# Mutating a minibinder against a hemerythrin-like protein

The target is the hemerythrin-like domain-containing protein from Avrilella dinanensis.

Target sequence: MIVPTSQSLKDLIKTDYHCVYVFSSSLREYLKTESDLTKVNEYAQWFWKEYFEEQCLVEEQFFALHLSEDLPDFKKILAQHRRLKRLFTSPKNLFKALNRIEEELDAHLKFEERTLKFWLKDKTIRMKNHVDWHDFESINREYFQKKRKVSP

Starting binder sequence: SVREVMESFIEKTRRVRESGNEEDFEKLSREMSRAISESPERGDGRAAFLLRKFLFLFLLFFALFQEEREEE

In silico complex, binder last:
């Protein structure tokens, strides 16, 4: 089997999670500069519906192919995905939920990175195909450009 | 749809894992790479991003589990 790579496992994990880091940073700034929480929530809903929900589903389905659902770390990933879904889709207090999303996304990414490293035993894998995380930066910028005339 | 494409690749991954056939793995890997390359031409940057994530996971876990199977 030939699987050419040019990145370490750590770099690949970071690349895959870059969109969440970009989103979290933008959400934090939006919360600081926008008084209308409905607009901030629309941004969070856009990210959830267009990107993060499907990332979670793909991860869960893929992990289920290779791991027992009884594995404690897999159960924890599933629980974190359910918690994040509730924060995105069923907030009781909008301001509190939006702030909590940033914190809990960061904790989730750190846990997933640590868990993947453990499962893969820190193997160095070289991949020919690079993940283009800059595409999400452009997509995120376009979101705010389309909303510019409703933002001061 | 992106979900339909991803579900198709998940099912194909299941079949390749069950067979353990290296040729089927390589064929599926090439198929995924081709889908990634064609996504920008269809104007679907979201699909390309998600397919790259799936291909990354596929390559990491398949190589690991294939190695474990050979040790049996």
């Amino acid at each position: 089997m030939i699987v050419p790579t040019s990145q370490s496992l750590k770099d690949l994990i970071k690349t895959d999670y870059h969109c969440v880091y970009v989103f979290s940073s933008s959400l934090r700034e939006y919360l600081k500069t926008e008084s209308d929480l409905t607009k901030v929530n629309e941004y969070a809903q856009w990210f959830w519906k267009e990107y993060f929900e499907e990332q979670c589903l793909v991860e869960e389905q893929f992990f289920a192919l290779h791991l027992s659902e009884d594995l404690p770390d897999f159960k924890k990933i599933l629980a974190q995905h359910r918690r994040l879904k509730r924060l995105f889709t069923s907030p009781k207090n909008l301001f509190k939920a939006l702030n909590r999303i940033e914190e809990e996304l960061d904790a989730h990414l750190k846990f997933e990175e640590r868990t993947l490293k453990f499962w893969l035993k820190d193997k160095t894998i070289r991949m020919k195909n690079h993940v283009d995380w800059h595409d999400f930066e452009s997509i995120n910028r376009e979101y705010f450009q389309k909303k510019r005339k409703v933002s001061p | 749809s992106v979900r339909e494409v991803m579900e198709s690749f998940i099912e194909k991954t299941r079949r390749v894992r069950e067979s353990g056939n290296e040729e089927d793995f390589e064929k599926l890997s090439r198929e995924m790479s081709r889908a990634i390359s064609e996504s920008p031409e269809r104007g679907d940057g979201r699909a390309a991003f998600l397919l790259r994530k799936f291909l990354f996971l596929f390559l990491l876990f398949f190589a690991l589990f294939q190695e474990e199977r050979e040790e049996e």

Every structure and outcome here comes from computation rather than from measurement at the bench.

## 1. F58W and F61H

Would I regret ordering the binder mutant carrying F58W and F61H? Probably; predicted binding gets worse, so the starting sequence remains the working design.

Both positions lie in the binder's third helix, where F58 rests against target F62 and F61 nestles among target F62, F63, H66 and W119. Tryptophan adds bulk beside this aromatic patch, while histidine offers it a smaller, more polar ring. The mutant cannot be placed reliably on the target, and either mutation could be responsible.

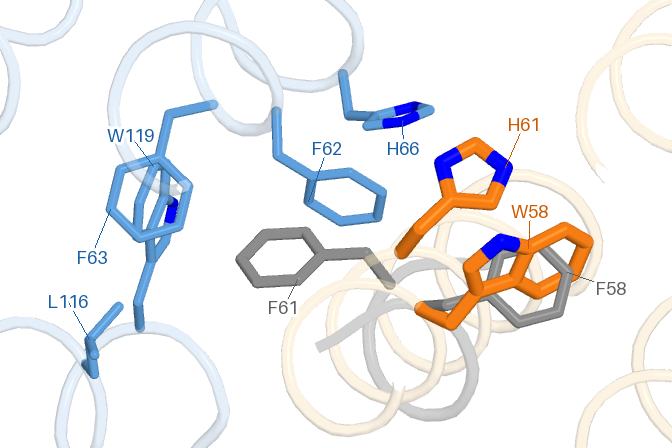
F58W and F61H near target F62, F63, H66, L116 and W119, with old side chains gray, new ones orange and target residues blue. The close-ups each come from a single predicted structure, whose polar contacts are dashed; only those that persist from model to model count as bonds in the text.

## 2. F56L

In which direction does F56L shift affinity for the target? Upward; predicted affinity rises, and the mutation enters the working design.

Leucine at this third-helix position lies against target L12, I13 and D16, just as phenylalanine does. Elsewhere, binder R3 gains packing against target E54 and binder F49 against target F136, while binder L64 leaves target L120. The smaller hydrophobic side chain may fill the same site while letting the helix settle more comfortably.

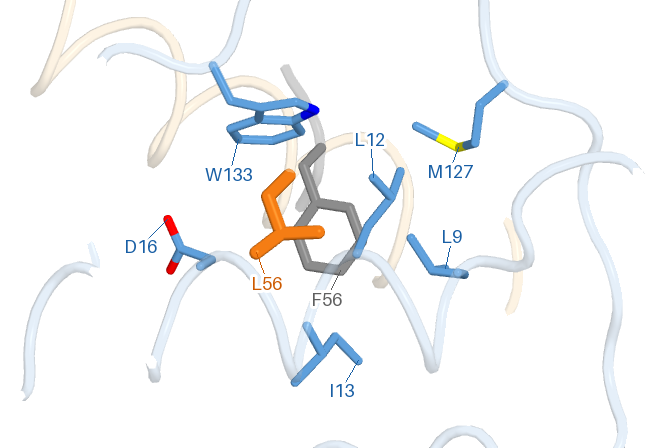
F56L beside target L9, L12, I13, D16, M127 and W133.

## 3. S29R

Is the S29R mutant a poorer binder than the working design? No, it is predicted to be about equivalent, and the mutation is not kept.

Binder S29, in the second helix, has no stable contact with the target. Arginine reaches farther but only grazes target K128, a fellow positive charge with which it cannot form a salt bridge. The extra length seems to buy nothing.

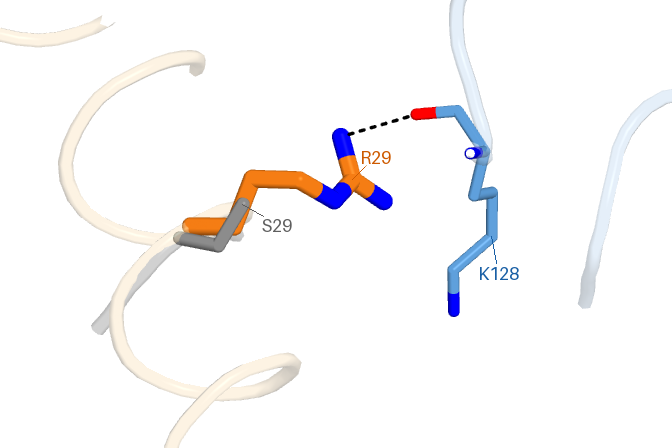
S29R with target K128.

## 4. R3Y

Is R3Y expected to increase affinity for the target? No; a decrease is expected, and the working design keeps R3.

This first-helix arginine lies against target E54 and forms a salt bridge with it. Tyrosine can make hydrogen bonds but has no positive charge to offer the glutamate. Losing that pairing is a plausible cause, though the mutant's position on the target is too uncertain to show what the ring does.

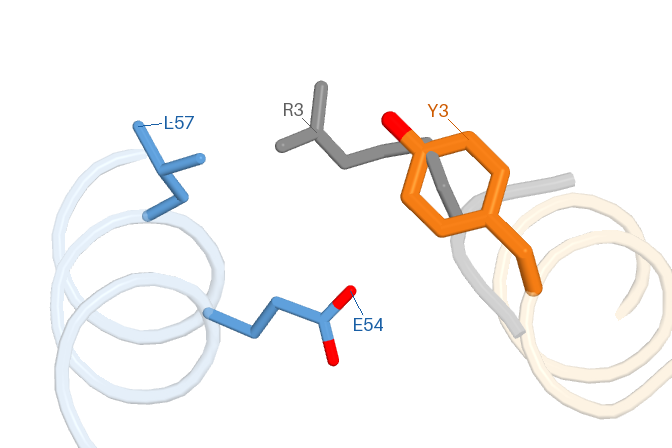
R3Y next to target E54 and L57.

## 5. F25K

With F25K, is binding tightened or loosened? Greatly loosened, going by the prediction, so F25 stays.

Binder F25 sits in the second helix and has no lasting contact with the target, so direct contacts do not explain the loss. The mutant yields no dependable bound structure. One possibility is that the ring helps hold the binder's own helices together, a job for which charged lysine is poorly suited.

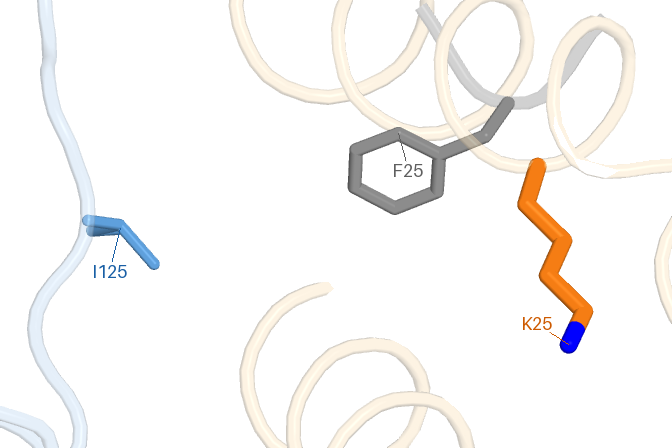
F25K with target I125.

## 6. R3I

What verdict would you give R3I? Unfavorable; computed binding goes down, and the mutation is dropped.

Isoleucine gives up the salt bridge to target E54 and finds no regular partner. Binder R46 also loses its salt bridge and backbone hydrogen bond to target E50. New contacts, from binder R52 to target D16 and from binder L56 and L59 to target L9, apparently do not compensate. Both uncharged replacements of R3 fare worse, suggesting that a positive charge near target E54 matters.

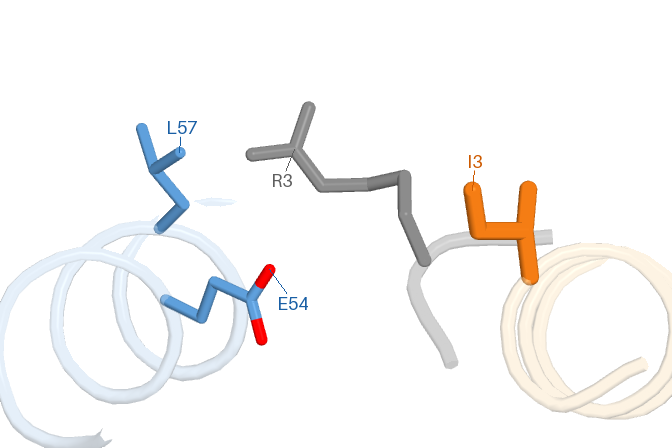
R3I next to target E54 and L57.

## 7. L55V

Is L55V something I'd regret ordering? Probably; modelled binding weakens, and the working design retains L55.

This third-helix leucine leans on target V131, a contact that valine does not maintain. Valine is still hydrophobic, but it is shorter and branches next to the backbone, which makes it less comfortable in a helix. Either property could contribute to the loss.

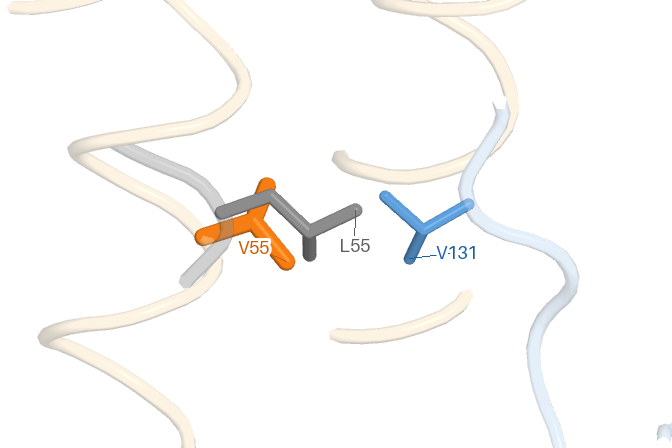
L55V with target V131.

## 8. L50K

Which way does L50K move affinity? Downward, according to the prediction, so L50 remains.

In the working design, this third-helix leucine sits against target Y51 and E54. Lysine instead forms a salt bridge with target E54 and a hydrogen bond to the backbone of target E50, while binder R46 loses its own bond to that backbone. Extra packing appears at target V131 and L9. The new interactions seem worth less than those they displace, so adding a salt bridge does not guarantee a gain.

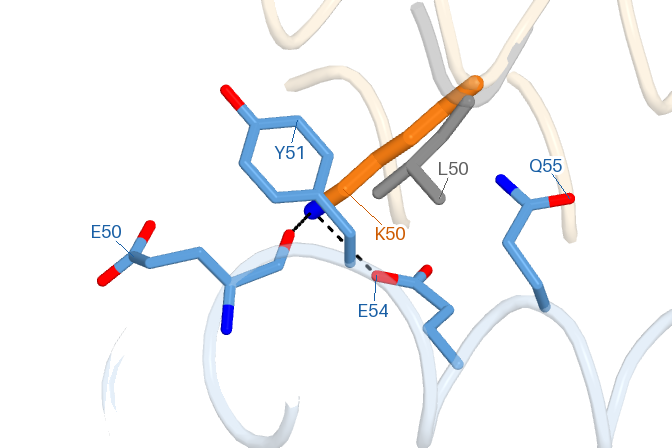
L50K among target E50, Y51, E54 and Q55.

## 9. F58H and Q66L

Is the mutant with F58H and Q66L a poorer binder than the working design? No, it is predicted to be a better one, and both third-helix mutations are carried forward.

Local contacts do little to explain this. Binder H58 only brushes target F62, against which phenylalanine packs, and neither glutamine nor leucine at binder position 66 holds a target contact. Binder R52 does gain a salt bridge with target D16, which may help, but the benefit cannot be assigned to either mutation.

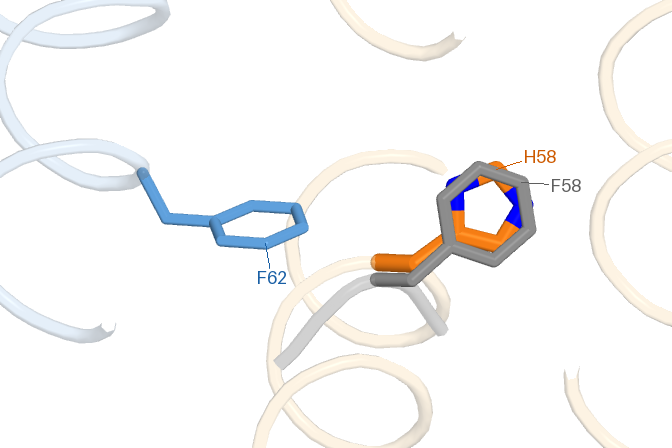
F58H beside target F62.

## 10. M6R, T13V and E67R

Are M6R, T13V and E67R together expected to increase affinity? Yes, a large increase is expected, and all three join the working design.

In the first helix, binder M6 merely rests on target E54. Arginine forms a salt bridge with that glutamate, extends along target L57 and V58, and hydrogen-bonds to target Q61. Binder V13 keeps threonine's contacts with target F62 and L65 while giving them a wholly nonpolar neighbor. In the third helix, binder E67 lies against target K123, whereas R67 hydrogen-bonds to the backbone of target W119.

The binder also shifts, gaining contacts such as binder F49 with target C19 and losing others, including the hydrogen bond from binder R17 to target H66. Each mutation makes chemical sense, but their contributions cannot be separated.

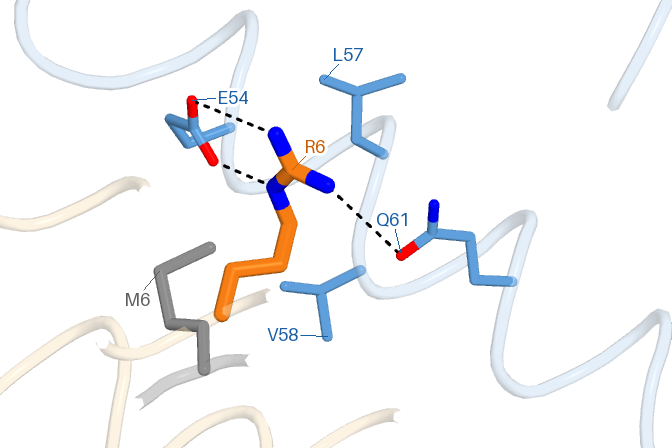
M6R alongside target E54, L57, V58 and Q61.

## 11. S33N

Does S33N tighten or loosen binding? It tightens it, by the look of the prediction, and the working design takes it on.

Binder S33, in the second helix, has no consistent target partner. Asparagine's longer amide side chain reaches the backbone of target M1 and makes a hydrogen bond. Binder E26 also settles against target I2 and V3, and binder S29 hydrogen-bonds to the backbone of target I2. The mutation appears to help fasten the target's N-terminus along this helix.

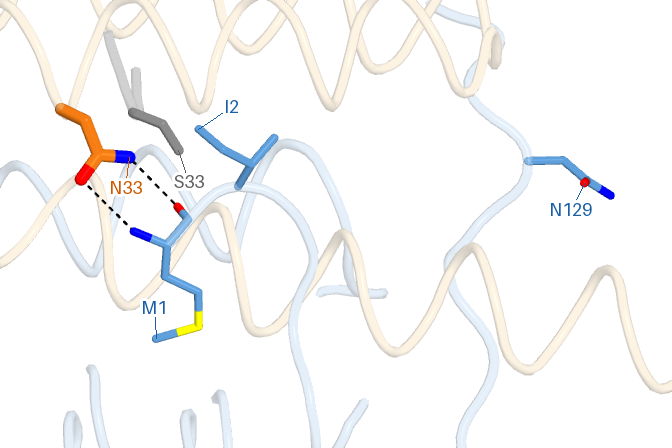
S33N near target M1, I2 and N129.

## 12. L60A and F65H

What verdict do L60A and F65H earn together? Strongly unfavorable; predicted binding falls a long way, and neither is kept.

In the third helix, binder L60 lies against target L120 and binder F65 against target M127. Alanine scarcely reaches its partner, and histidine holds no stable contact. The binder shifts, with binder R17 trading a backbone hydrogen bond at target K128 for one at target L65. Reduced hydrophobic packing is a likely cause, though each mutation's share is unknown.

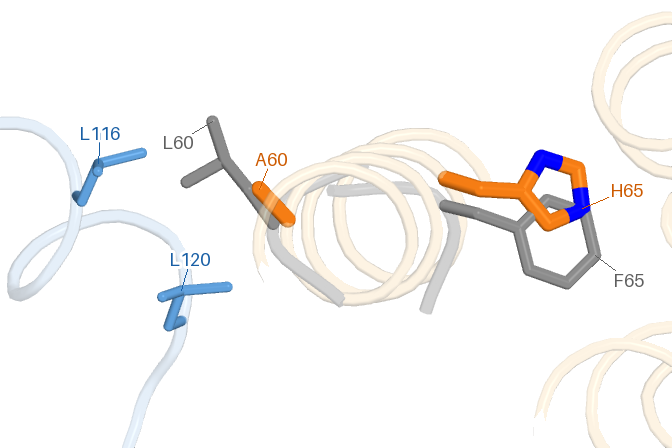
L60A and F65H near target L116 and L120, with the old binder superimposed on the new pose.

## 13. F49Q, L60I and E70A

Would I regret ordering F49Q, L60I and E70A in one mutant? Probably; computed binding is worse, and the working design stands.

All three lie in the third helix. Binder F49 packs against target C19 and Y51 and has a backbone hydrogen bond with target Q55; glutamine retains only Y51 of these and adds target I139. Binder I60 keeps target L120 and adds target I13 and L116, while binder position 70 engages nothing either way. The second helix loses contacts with target I2 and V3. Those losses or the missing ring may outweigh the gains, but no single mutation can be blamed.

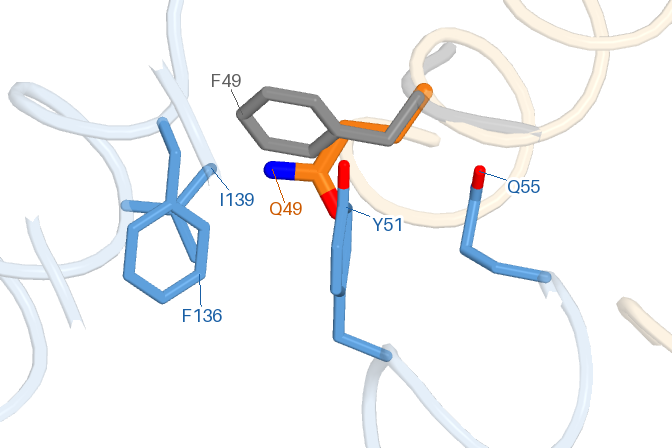
F49Q among target Y51, Q55, F136 and I139, with the old binder superimposed on the new pose.

## 14. F61Y

In which direction does F61Y push affinity? Sharply downward in the prediction, so F61 stays.

In the working design, binder F61 is surrounded by target F62, F63, H66, L67 and M127. Tyrosine adds only a hydroxyl, yet no trustworthy bound arrangement emerges. This largely hydrophobic pocket probably lacks the room or the hydrogen-bond partner for a polar group. A dislike of polarity would also fit the earlier mutant containing F61H.

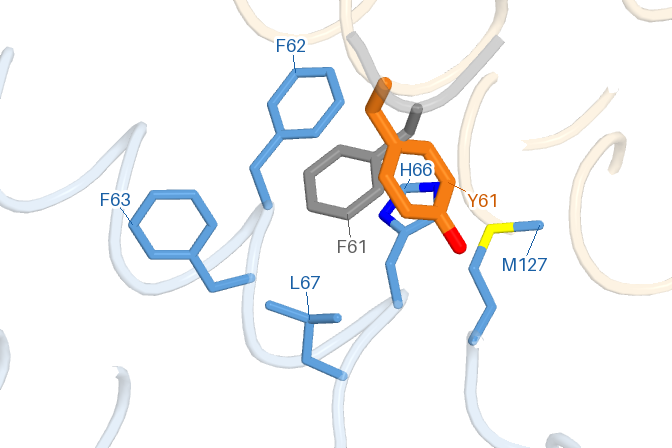
F61Y amid target F62, F63, H66, L67 and M127, with the mutant superimposed on the earlier design's pose.

## 15. R30Y, F49L and F61K

Is the mutant with R30Y, F49L and F61K a poorer binder than the working design? Yes, it is predicted to be far poorer, and it is set aside.

The mutations alter second-helix R30, which touches target I2, along with binder F49 at target C19 and Y51, and binder F61 in its pocket. The new contacts cannot be modelled with confidence. Burying lysine's charge should be costly, in keeping with F61Y, but the other two mutations may also contribute.

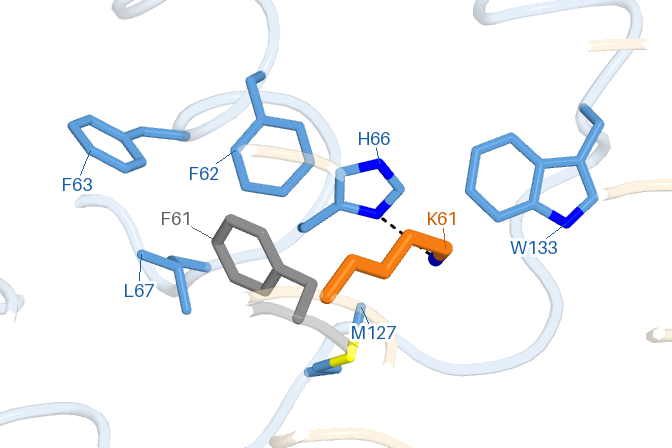
F61K amid target F62, F63, H66, L67, M127 and W133.

## 16. E72Q

Is E72Q expected to raise affinity? No; essentially no change is expected, and the working design keeps E72.

This is the binder's C-terminal residue, in a loop where neither glutamate nor glutamine engages the target steadily. Removing the side chain's charge seems to matter little, even though binder F65 loses its contact with target M127.

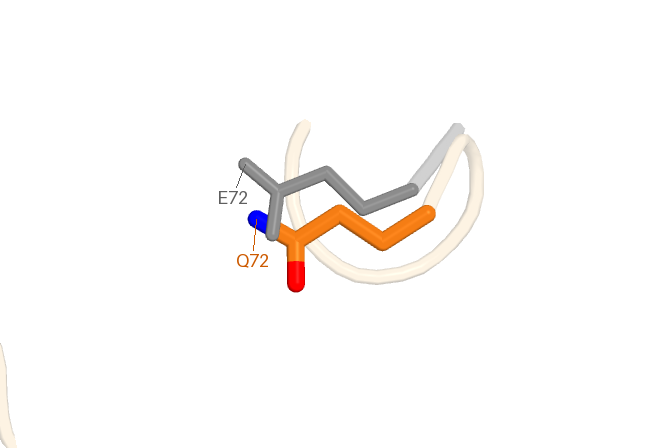
E72Q, with the old binder superimposed on the new pose and no target residue near enough to draw.

## 17. E70A

With E70A alone, is binding tightened or loosened? Seemingly neither; predicted binding is about the same, and E70 stays.

Neither side chain at this third-helix position has a regular target partner. The result suggests that the earlier loss with F49Q, L60I and E70A stems from one or both of the other mutations.

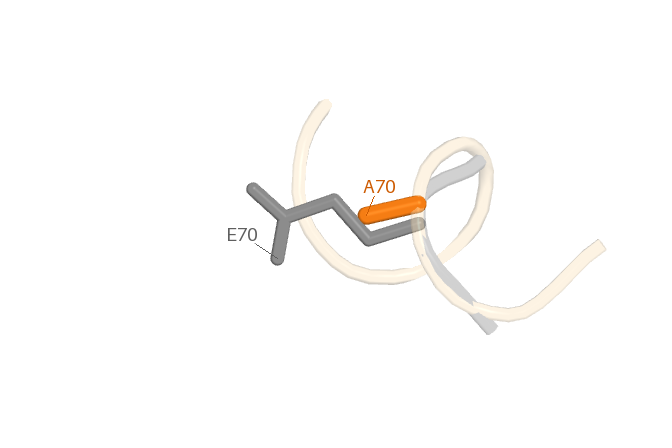
E70A, with no target residue near enough to draw.

## 18. L64I

What is your verdict on L64I? Neutral; computed binding is roughly flat, and the mutation is not adopted.

Binder L64, in the third helix, rests on target M127. Isoleucine replaces this with glancing contacts to target W119, I125 and M127. The two side chains are alike in size and hydrophobicity, and this site appears to tolerate their different branching.

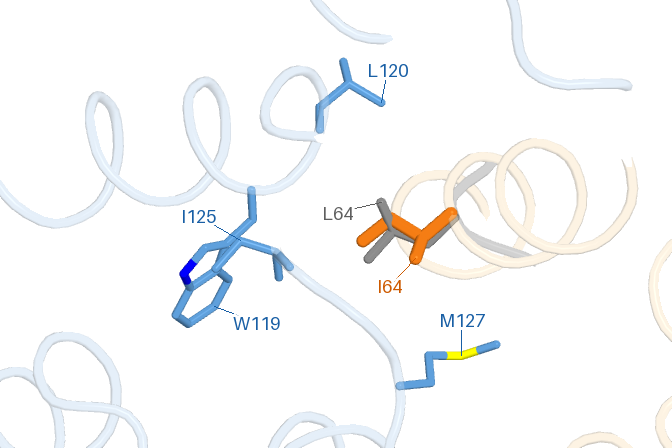
L64I near target W119, L120, I125 and M127.

## 19. F49L, F61Y and E68R

Is the combination of F49L, F61Y and E68R something I'd regret ordering? Probably; predicted binding is far worse, and the working design is unchanged.

Besides altering the rings at binder F49 and F61, this third-helix mutant replaces E68, which lies against target R126 and hydrogen-bonds to the backbone of target M127. No reliable complex is available to inspect. F61Y causes a large predicted loss by itself and could suffice here, although a smaller side chain at binder position 49 or repulsion between binder R68 and target R126 may add to it.

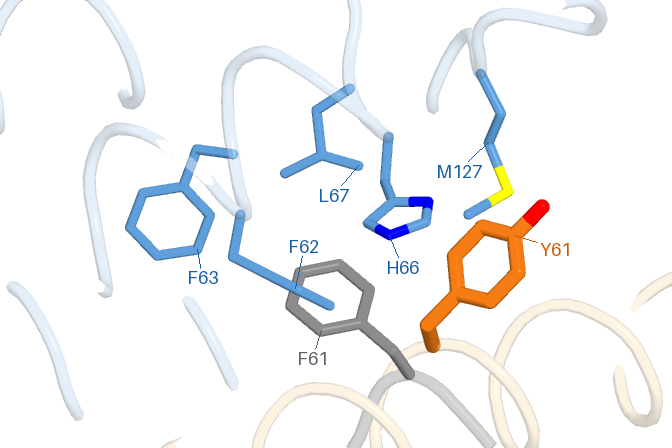
F61Y with target F62, F63, H66, L67 and M127.

## What the target wants from a binder

The best design is mutant 11, which carries M6R, T13V, S33N, F56L, F58H, Q66L and E67R. It is predicted to bind far better than the starting design, and its interface is modelled with confidence.

Final binder sequence: SVREVRESFIEKVRRVRESGNEEDFEKLSREMNRAISESPERGDGRAAFLLRKFLLLHLLFFALFLREREEE

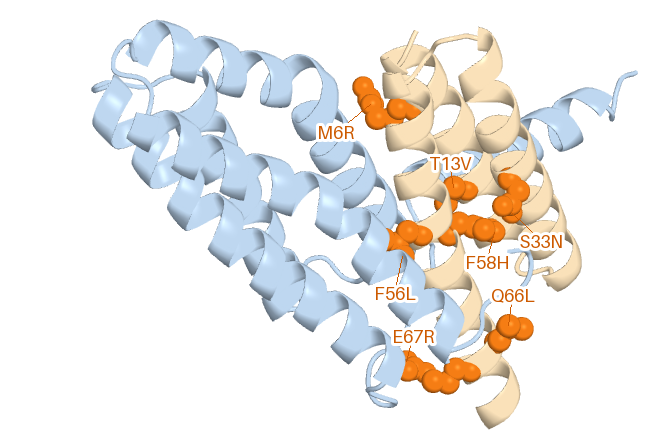
The whole final complex, with the target pale blue, the binder pale orange and side chains that differ from the start as orange spheres.

The predictions favor a largely hydrophobic face on the binder's third helix. The clearest preference is for phenylalanine at position 61, in the pocket of target F62, F63, H66, L67 and M127. Leucine does better than lysine at binder position 50, valine at 55 and phenylalanine at 56, while 64 accepts leucine or isoleucine. Binder F49, L60 and F65 look worth keeping, though they are changed only in combinations. Binder F54 and L57 add packing, and binder K53 pairs with target D16 and E59, but these three are untested.

Around that face, the predictions favor arginines near the target's acidic residues: binder R46 at target E50, and a first-helix arginine at target E54, initially R3 and finally R6. They also favor hydrogen bonds to the target's backbone, from binder N33 to target M1 and, with less direct evidence, from binder R67 to target W119, L120, D122 and I125.

The changes to avoid are polar groups at binder position 61, trimming the hydrophobic side chains at 55 or at 60 and 65 together, and leaving target E54 without a positive partner. Lysine at binder position 25 is also strongly disfavored, even though the phenylalanine there has no steady contact with the target.